The target was methylmalonyl-CoA/ethylmalonyl-CoA epimerase from Actinomycetes.

Target sequence: MRLTQVAQHADDLDRAAEFYQRLLGSPPVARFDPPGLLFFDLDGVRLLLDRNAPSALLYLRVDDVAAAIARLGTGTVVVSEPHVIFTHEDDALGPAGHDEWQAFVKDPEGNTVGLIAFAPRA

Starting binder sequence: SNYYEPLTNLGYYIFREIKKIESEEELRAFFEENKGILEGLIAFFQRKTDEATDPDEKLIYWDHRVQVHMILGMLKRMFKRRLAEIRRAQ

Modelled complex:
């Protein structure tokens, strides 16, 4: 069984497209308006933005959490600043010998989005 | 306010110290003491999550509870590994 699609609520697809394009570094892969569907590719998983979709808490992997927030711009709501949430001593939940950095931001549609990066322990 | 840094520092301490333990008796004592502390923190953050009315505050407390669960899970795995190492050395 494989994850194929995740969904987020979006009232304004133009606003959502700008945010996710900045965050992901890639343009939408499709948009159908009407009925108001916006798709991004998350490395083989479809991200669907839609007015009628319920949202999930998504954690997106980035190379650097602070840099990703900077790319989003100074108007971005940061729910939690970049921080180390866990240090991986084995490979069970992430790469051993790495700190897991996280933050929470708000997208312009009010969804909370988690950001994860792994950095070698100094 | 949040508890990310002090919780991460607690994890660092636990993971560093458990590697140094050379006796089975000391290892079990260390494990039981820290398991109790972490279980107390899980209960504390569960209460804070349940009591919070602001969604962002609730999310942060929930996330702290997840953080402590990850530390406890790692402690359990490191305990099993260290116990096996000590027994092989006997």
């Amino acid at each position: 069984m494989r994850l194929t699609q995740v969904a987020q609520h979006a009232d304004d697809l133009d606003r959502a497209a700008e945010f996710y394009q900045r965050l992901l570094g890639s343009p939408p892969v499709a948009r159908f308006d009407p009925p108001g569907l916006l798709f991004f590719d998350l490395d083989g998983v479809r991200l669907l933005l839609d007015r009628n979709a319920p949202s999930a808490l998504l954690y997106l992997r980035v190379d650097d959490v602070a840099a990703a927030i900077a790319r989003l711009g100074t108007g971005t709501v940061v729910v939690s600043e970049p921080h180390v949430i866990f240090t991986h001593e084995d490979d069970a939940l992430g790469p051993a010998g790495h700190d897991e950095w996280q933050a929470f931001v708000k997208d312009p549609e009010g969804n909370t989005v988690g950001l994860i990066a792994f950095a070698p322990r100094a | 306010s949040n508890y990310y840094e002090p919780l991460t520092n607690l994890g660092y301490y636990i993971f560093r110290e458990i590697k140094k333990i050379e006796s089975e008796e000391e290892l079990r004592a260390f494990f039981e003491e820290n398991k109790g502390i972490l279980e107390g923190l899980i209960a504390f953050f569960q209460r804070k999550t349940d009591e919070a009315t602001d969604p962002d505050e609730k999310l942060i407390y929930w996330d702290h509870r997840v953080q402590v669960h990850m530390i406890l899970g790692m402690l359990k795995r490191m305990f099993k590994r260290r116990l096996a190492e000590i027994r092989r050395a006997q």

All structures and binding outcomes here were computed predictions of the interface, and none was checked by experiment.

Step 1 made two binder mutations, Q67Y and M74V. Q67 had rested on target I85 and hydrogen-bonded to its backbone, while M74 lay against target F86, H88, E89 and D90. Predicted affinity decreased sharply. The binder could not be placed reliably, so neither mutation could be assessed separately, and the starting design remained the parent.

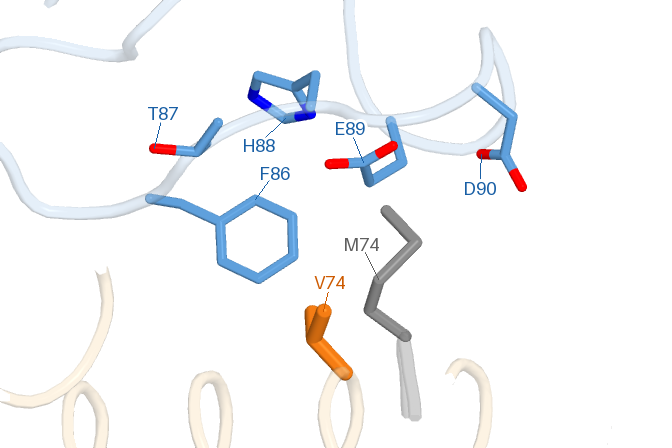
M74V near target F86, H88, E89 and D90, with the old side chain gray, the new one orange and target residues blue. In every panel, a dashed line is a polar contact in that particular model; the text goes by what most predictions agree on, which may be fewer bonds.

In step 2, L59K replaced a leucine that sat against target F104 and T112. The modelled interaction got much weaker. No dependable binding arrangement emerged, probably because a charged amine was poorly suited to this largely nonpolar patch.

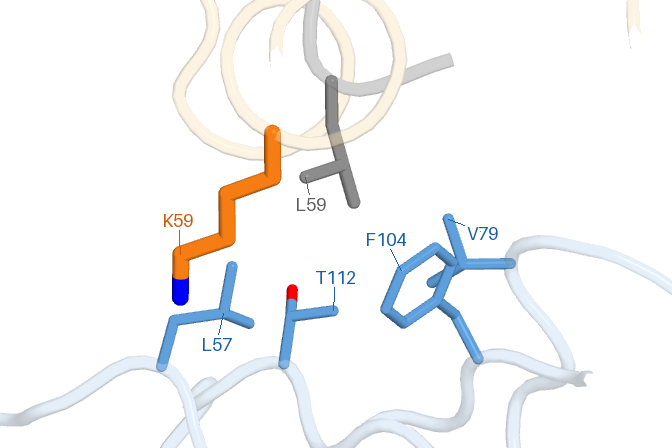
L59K with target L57, F104 and T112.

Step 3 combined D56E and I60V. D56 had touched target V79 and formed a salt bridge with target K106, whereas I60 only grazed target V79, S80 and F104. Predicted affinity fell steeply. E56 kept the V79 contact without the salt bridge, V60 had no lasting contact, and binder Y4 left target I85. The missing charge pair may have contributed, though the mutations were not separated.

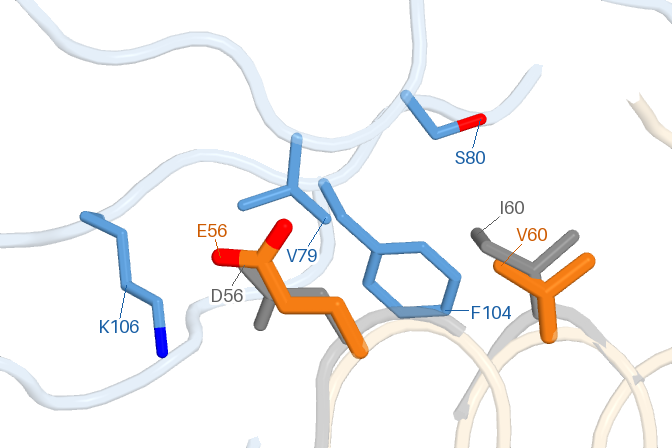
D56E and I60V with target V79, S80, F104 and K106.

Step 4 tested M74Q alone, changing the methionine beside target F86, H88, E89 and D90. The modelled interaction got stronger, and this design became the parent. Q74 still lay against F86 and E89 and added hydrogen bonds to the backbone of target T87 and E89. Glutamine apparently kept a methionine-like reach while offering an amide to the main chain where the target's strand turns into a loop.

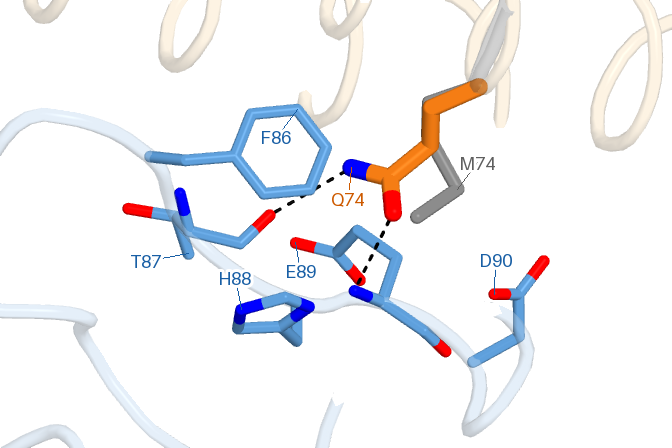
M74Q with target F86, T87, H88, E89 and D90.

Step 5 paired D63N with R77K. D63 had leaned on target F104, and R77 had bridged to target D90 while touching target A92. There was a large decrease in predicted affinity. N63 kept F104 and hydrogen-bonded to target Q102, and K77 retained the salt bridge but lost A92. Binder I60, M70 and Q74 also lost contacts with target F104, L93 and the T87 backbone, respectively. Conserving the charge at 77 thus did not preserve the surrounding fit, though either mutation could have disturbed it.

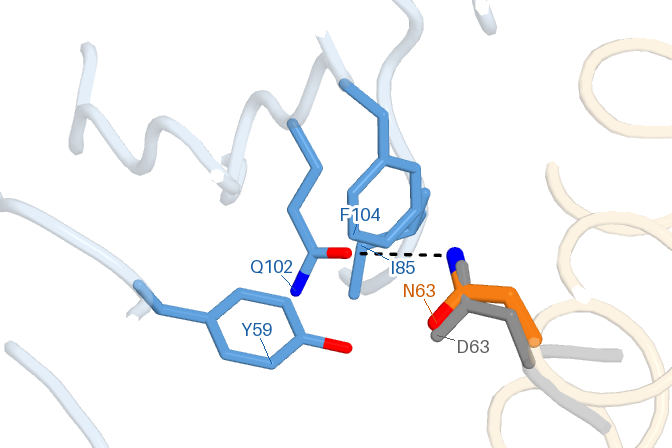
D63N with target Y59, I85, Q102 and F104.

Step 6, Q74S, changed the glutamine that touched target F86 and E89 and bonded to the T87 and E89 backbone. The modelled interaction weakened greatly. S74 merely brushed F86, suggesting that a polar group was of little use without the length to reach the backbone.

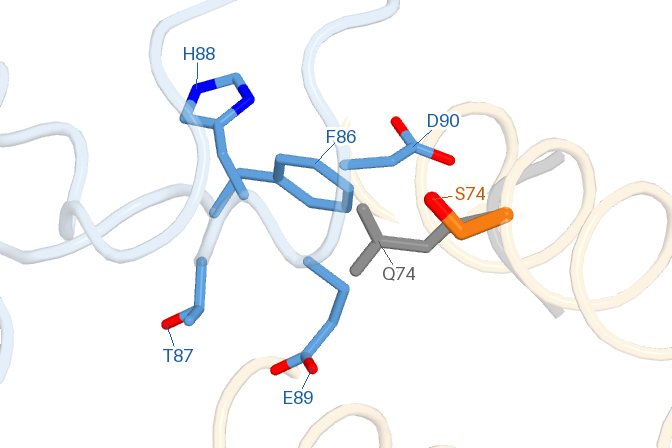
Q74S with target F86, T87 and E89.

Y4K and L59Q came together in step 7. Y4 had covered target H83 and I85, and L59 had met target F104 and T112. Predicted affinity dropped far below the parent's. The complex had no trustworthy geometry. Another polar residue at 59 echoed step 2, but the loss of the tyrosine ring could also have mattered.

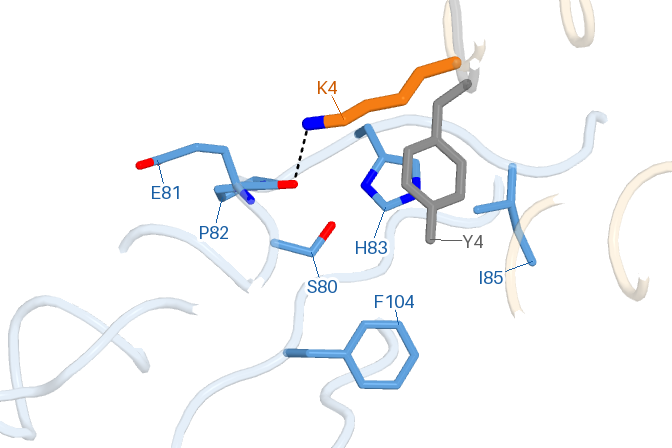
Y4K with target S80, H83, I85 and F104.

In step 8, Q74E exchanged the amide bonded to the target T87 and E89 backbone for a carboxylate. The modelled interaction became far weaker. E74 still touched target F86 and E89, but the hydrogen bonds were gone and its charge sat near target D90. With shape nearly unchanged, the likely causes were repulsion and the loss of a hydrogen-bond donor.

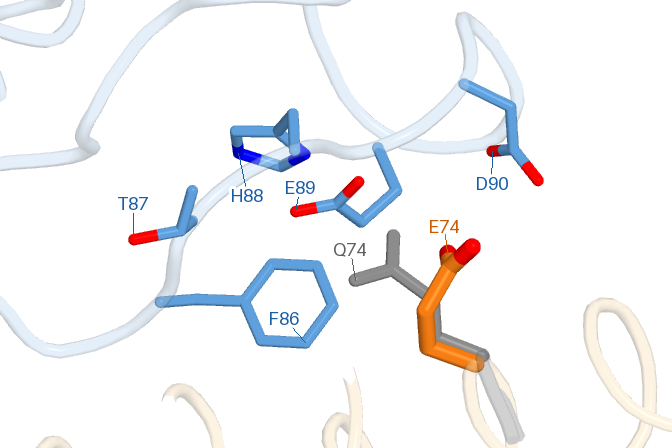
Q74E with target F86, T87, E89 and D90.

Step 9 introduced Q67E and R81M, at the glutamine bonded to the target I85 backbone and an arginine paired with target D90. Predicted affinity decreased substantially. E67 touched I85 without the hydrogen bond, and M81 made no persistent contact. Both losses were plausible causes, and both mutations made the binder more negative against a surface carrying acidic residues.

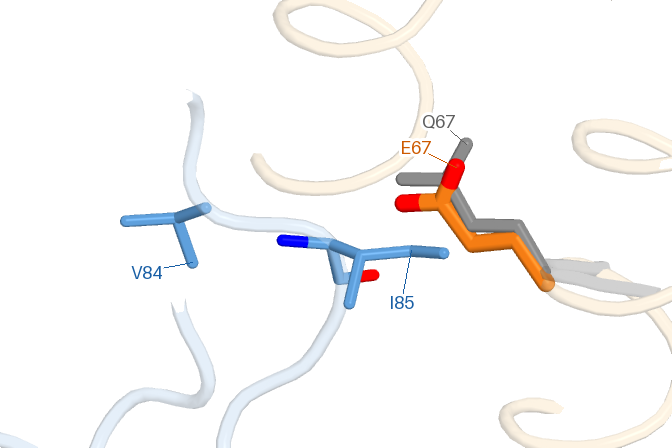
Q67E with target V84 and I85.

Step 10 made L59V and Q67T, shortening the leucine on target F104 and T112 and the glutamine bonded to target I85. The modelled interaction got weaker. V59 reached only F104, and T67 scarcely met I85. Binder I60 shifted from F104 to target V79, and binder D63 gained a hydrogen bond to target Q102, but these changes seemingly could not offset the shorter side chains.

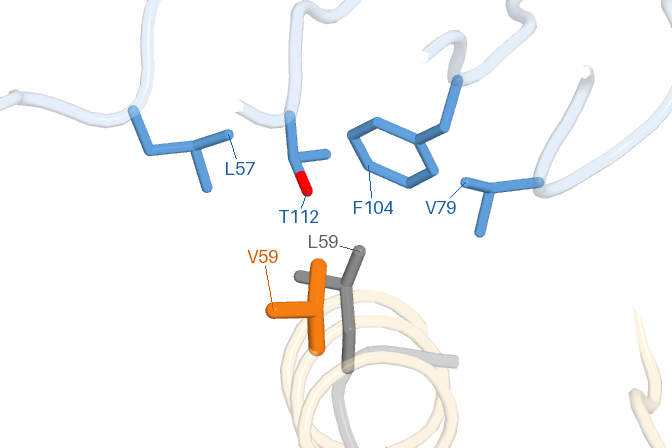
L59V with target L57, F104 and T112.

R77F, in step 11, replaced the arginine that paired with target D90 and touched target A92. A steep decrease in predicted affinity followed. The binder's position became uncertain, plausibly because a neutral ring could not replace the charge pair at this acidic loop.

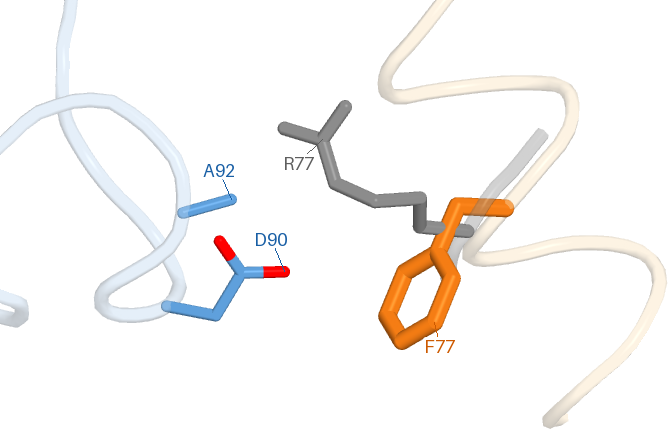
R77F with target D90 and A92.

Step 12 combined Y4N with D56E. Y4 had lain over target H83 and I85, and D56 had contacted target V79 and K106. The modelled interaction was much weaker. N4 touched and hydrogen-bonded to H83 but no longer covered I85, while E56 kept both V79 and the K106 salt bridge. A broken bridge therefore could not explain both D56E results. Each involved losing the contact between binder position 4 and I85, a possible common cause.

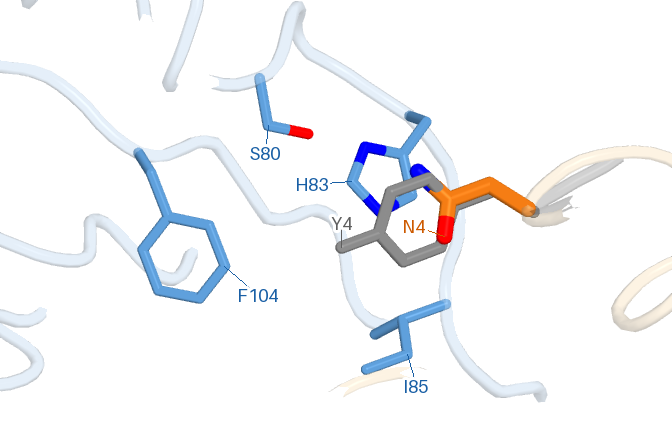
Y4N with target S80, H83, I85 and F104.

Step 13 brought in Y12R and L59F. Y12 had contacted target T87 and D99 in the starting design but only skimmed target R121 in the parent, and L59 rested on target F104 and T112. Predicted affinity increased, and both mutations were carried forward. R12 hydrogen-bonded to T87 and formed a salt bridge with D99, while F59 extended the leucine's contacts to target L57. Binder T8 gained a hydrogen bond to the target I85 backbone, and binder I60 left F104. The new charge pair, the broader nonpolar coverage or both could have supplied the gain.

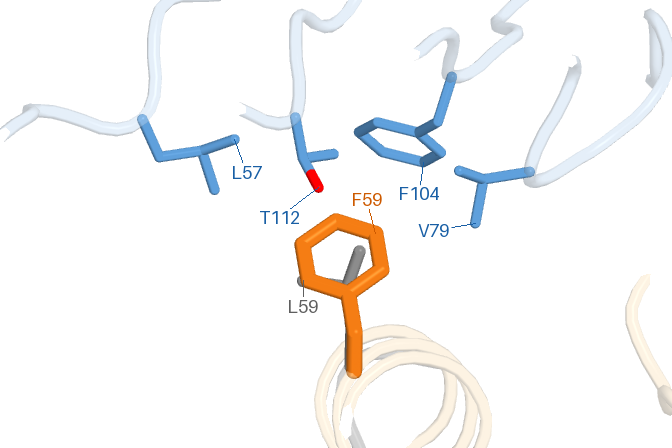
L59F with target L57, F104 and T112.

Step 14 tried Q74H at the glutamine anchored to the target T87 and E89 backbone. The modelled interaction lost a great deal of strength. H74 touched target F86 and E89 without those hydrogen bonds. Binder M70, R77 and M78 lost their packing against target L93, A92 and E89, respectively, although binder R12 now touched target R121. The rigid ring probably could not reproduce the amide's geometry and unsettled its neighbors.

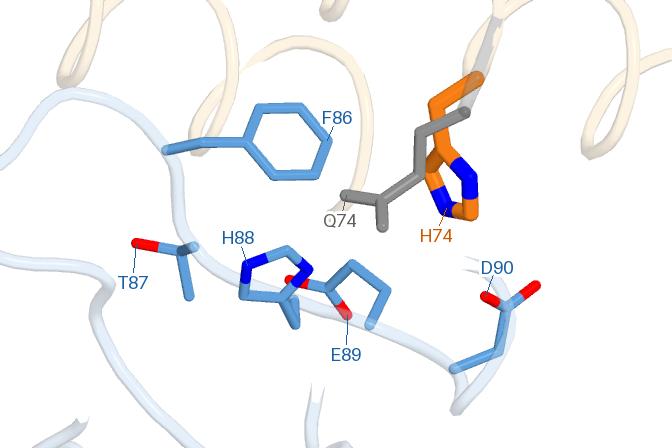
Q74H with target F86, T87 and E89.

In step 15, Y4M replaced the ring lying on target H83 and I85. Predicted affinity was essentially unchanged, and the parent kept Y4. M4 held both contacts, suggesting that nonpolar bulk could stand in for the ring. Binder M70 gained contact with I85, while binder T8 lost its bond to the I85 backbone and binder D56 left target V79.

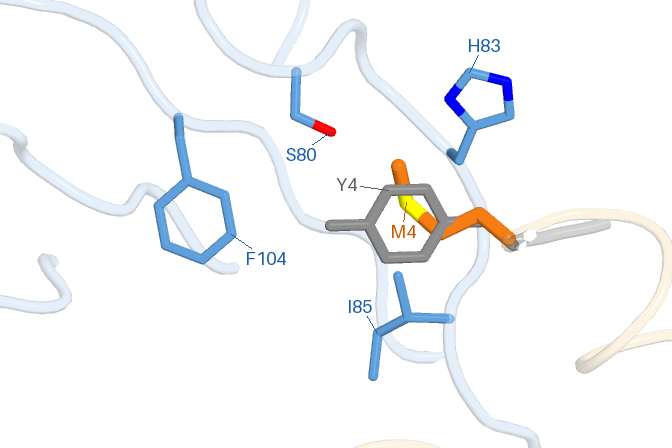
Y4M with target H83, I85 and F104.

Step 16 made T8L and H69N. T8 had touched target V84 and hydrogen-bonded to the V84 and I85 backbone, whereas H69 had no regular target contact. The modelled interaction strengthened, making this the new parent. L8 gave up the hydrogen bonds and nestled against V84 and target F86, while N69 stayed off the interface. Added hydrophobic contact was the likelier explanation, although an indirect effect of H69N could not be excluded.

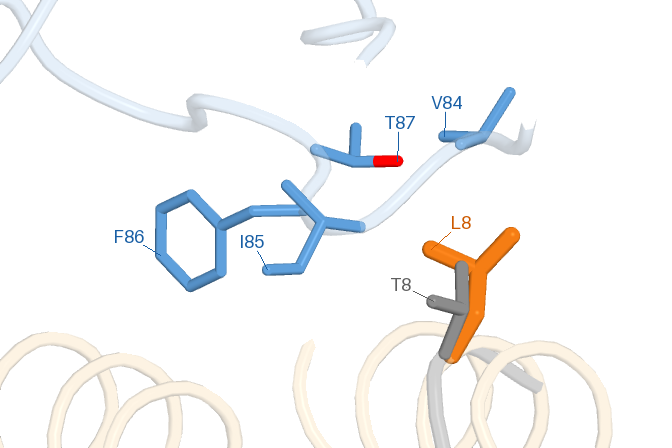
T8L with target V84, I85 and F86.

Step 17 paired E39Q, at a residue clear of the target, with D63Q, at the aspartate against target F104. Predicted affinity held about level, and neither mutation was kept. Q39 remained away from the interface, and Q63 retained F104 while hydrogen-bonding to target Y59. Binder Y4 gained contact and a hydrogen bond with target S80, but binder K19 came near the like charge of target R121. The extra hydrogen bonds brought no evident net benefit.

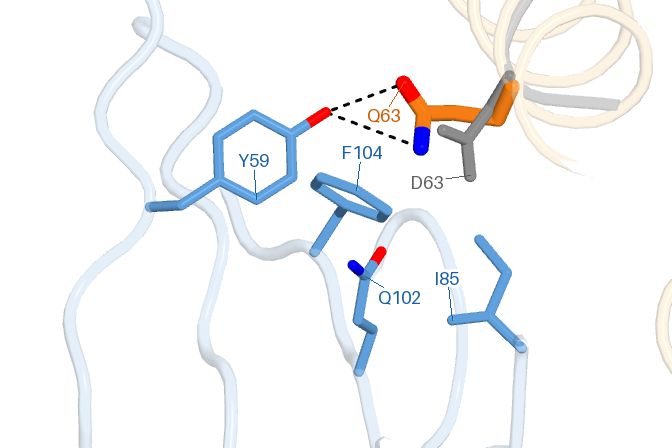
D63Q with target Y59, Q102 and F104.

Step 18 combined Q74I and M78R. Q74 had bonded to the target T87 and E89 backbone, and M78 had rested on E89. Predicted affinity decreased heavily. R78 formed salt bridges with target E89 and D90, but I74 made no stable contact. Binder F15 and I71 both left target F86, and F15 also left E89. The new charge pairs apparently could not compensate for these losses, though M78R was never tested alone.

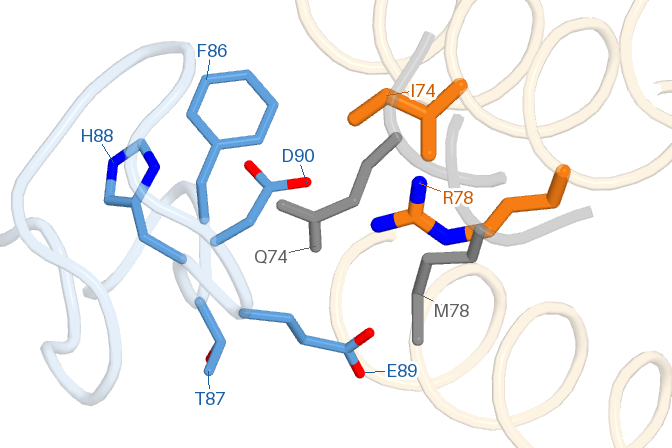
Q74I and M78R with target F86, T87, E89 and D90.

The best design came from step 16 and carried T8L, Y12R, L59F, H69N and M74Q. Its interface was predicted with confidence, and its modelled interaction was much stronger than that of the starting design.

Final binder sequence: SNYYEPLLNLGRYIFREIKKIESEEELRAFFEENKGILEGLIAFFQRKTDEATDPDEKFIYWDHRVQVNMILGQLKRMFKRRLAEIRRAQ

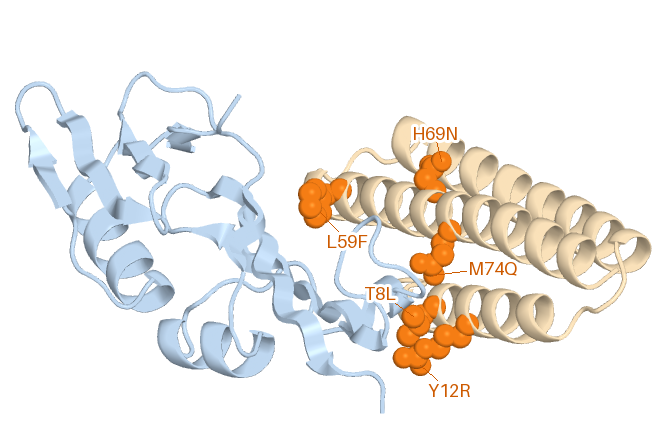
The final complex, with the target pale blue, the binder pale orange and side chains differing from the start as orange spheres.

The predictions favored a binder that combined nonpolar coverage with well-placed hydrogen bonds along the target's V84 to E89 stretch. The clearest preference was glutamine at binder position 74, long enough to reach the T87 and E89 backbone and able to donate hydrogen bonds. Serine, glutamate and histidine each fell far short there. Binder Q67 made a similar bond to the target I85 backbone, and every design that replaced it had lower predicted affinity, though always alongside another mutation.

For packing, the models favored a large hydrophobic residue at binder 59 against target L57, F104 and T112, and tyrosine or methionine at binder 4 over target H83 and I85. Binder L8, F15, M70 and I71 gathered around target F86. For charge, the favored design set binder R12 against target D99, K19 against target E89, R77 and R81 against target D90, and D56 against target K106.

The predictions argued against small or polar residues at binder 59, an acid near target D90, and removal of the basic residues facing it. Designs with D56E or R77K also fared poorly, although neither mutation was isolated. New hydrogen bonds or salt bridges did not raise predicted affinity when they came with a loss of the surrounding packing.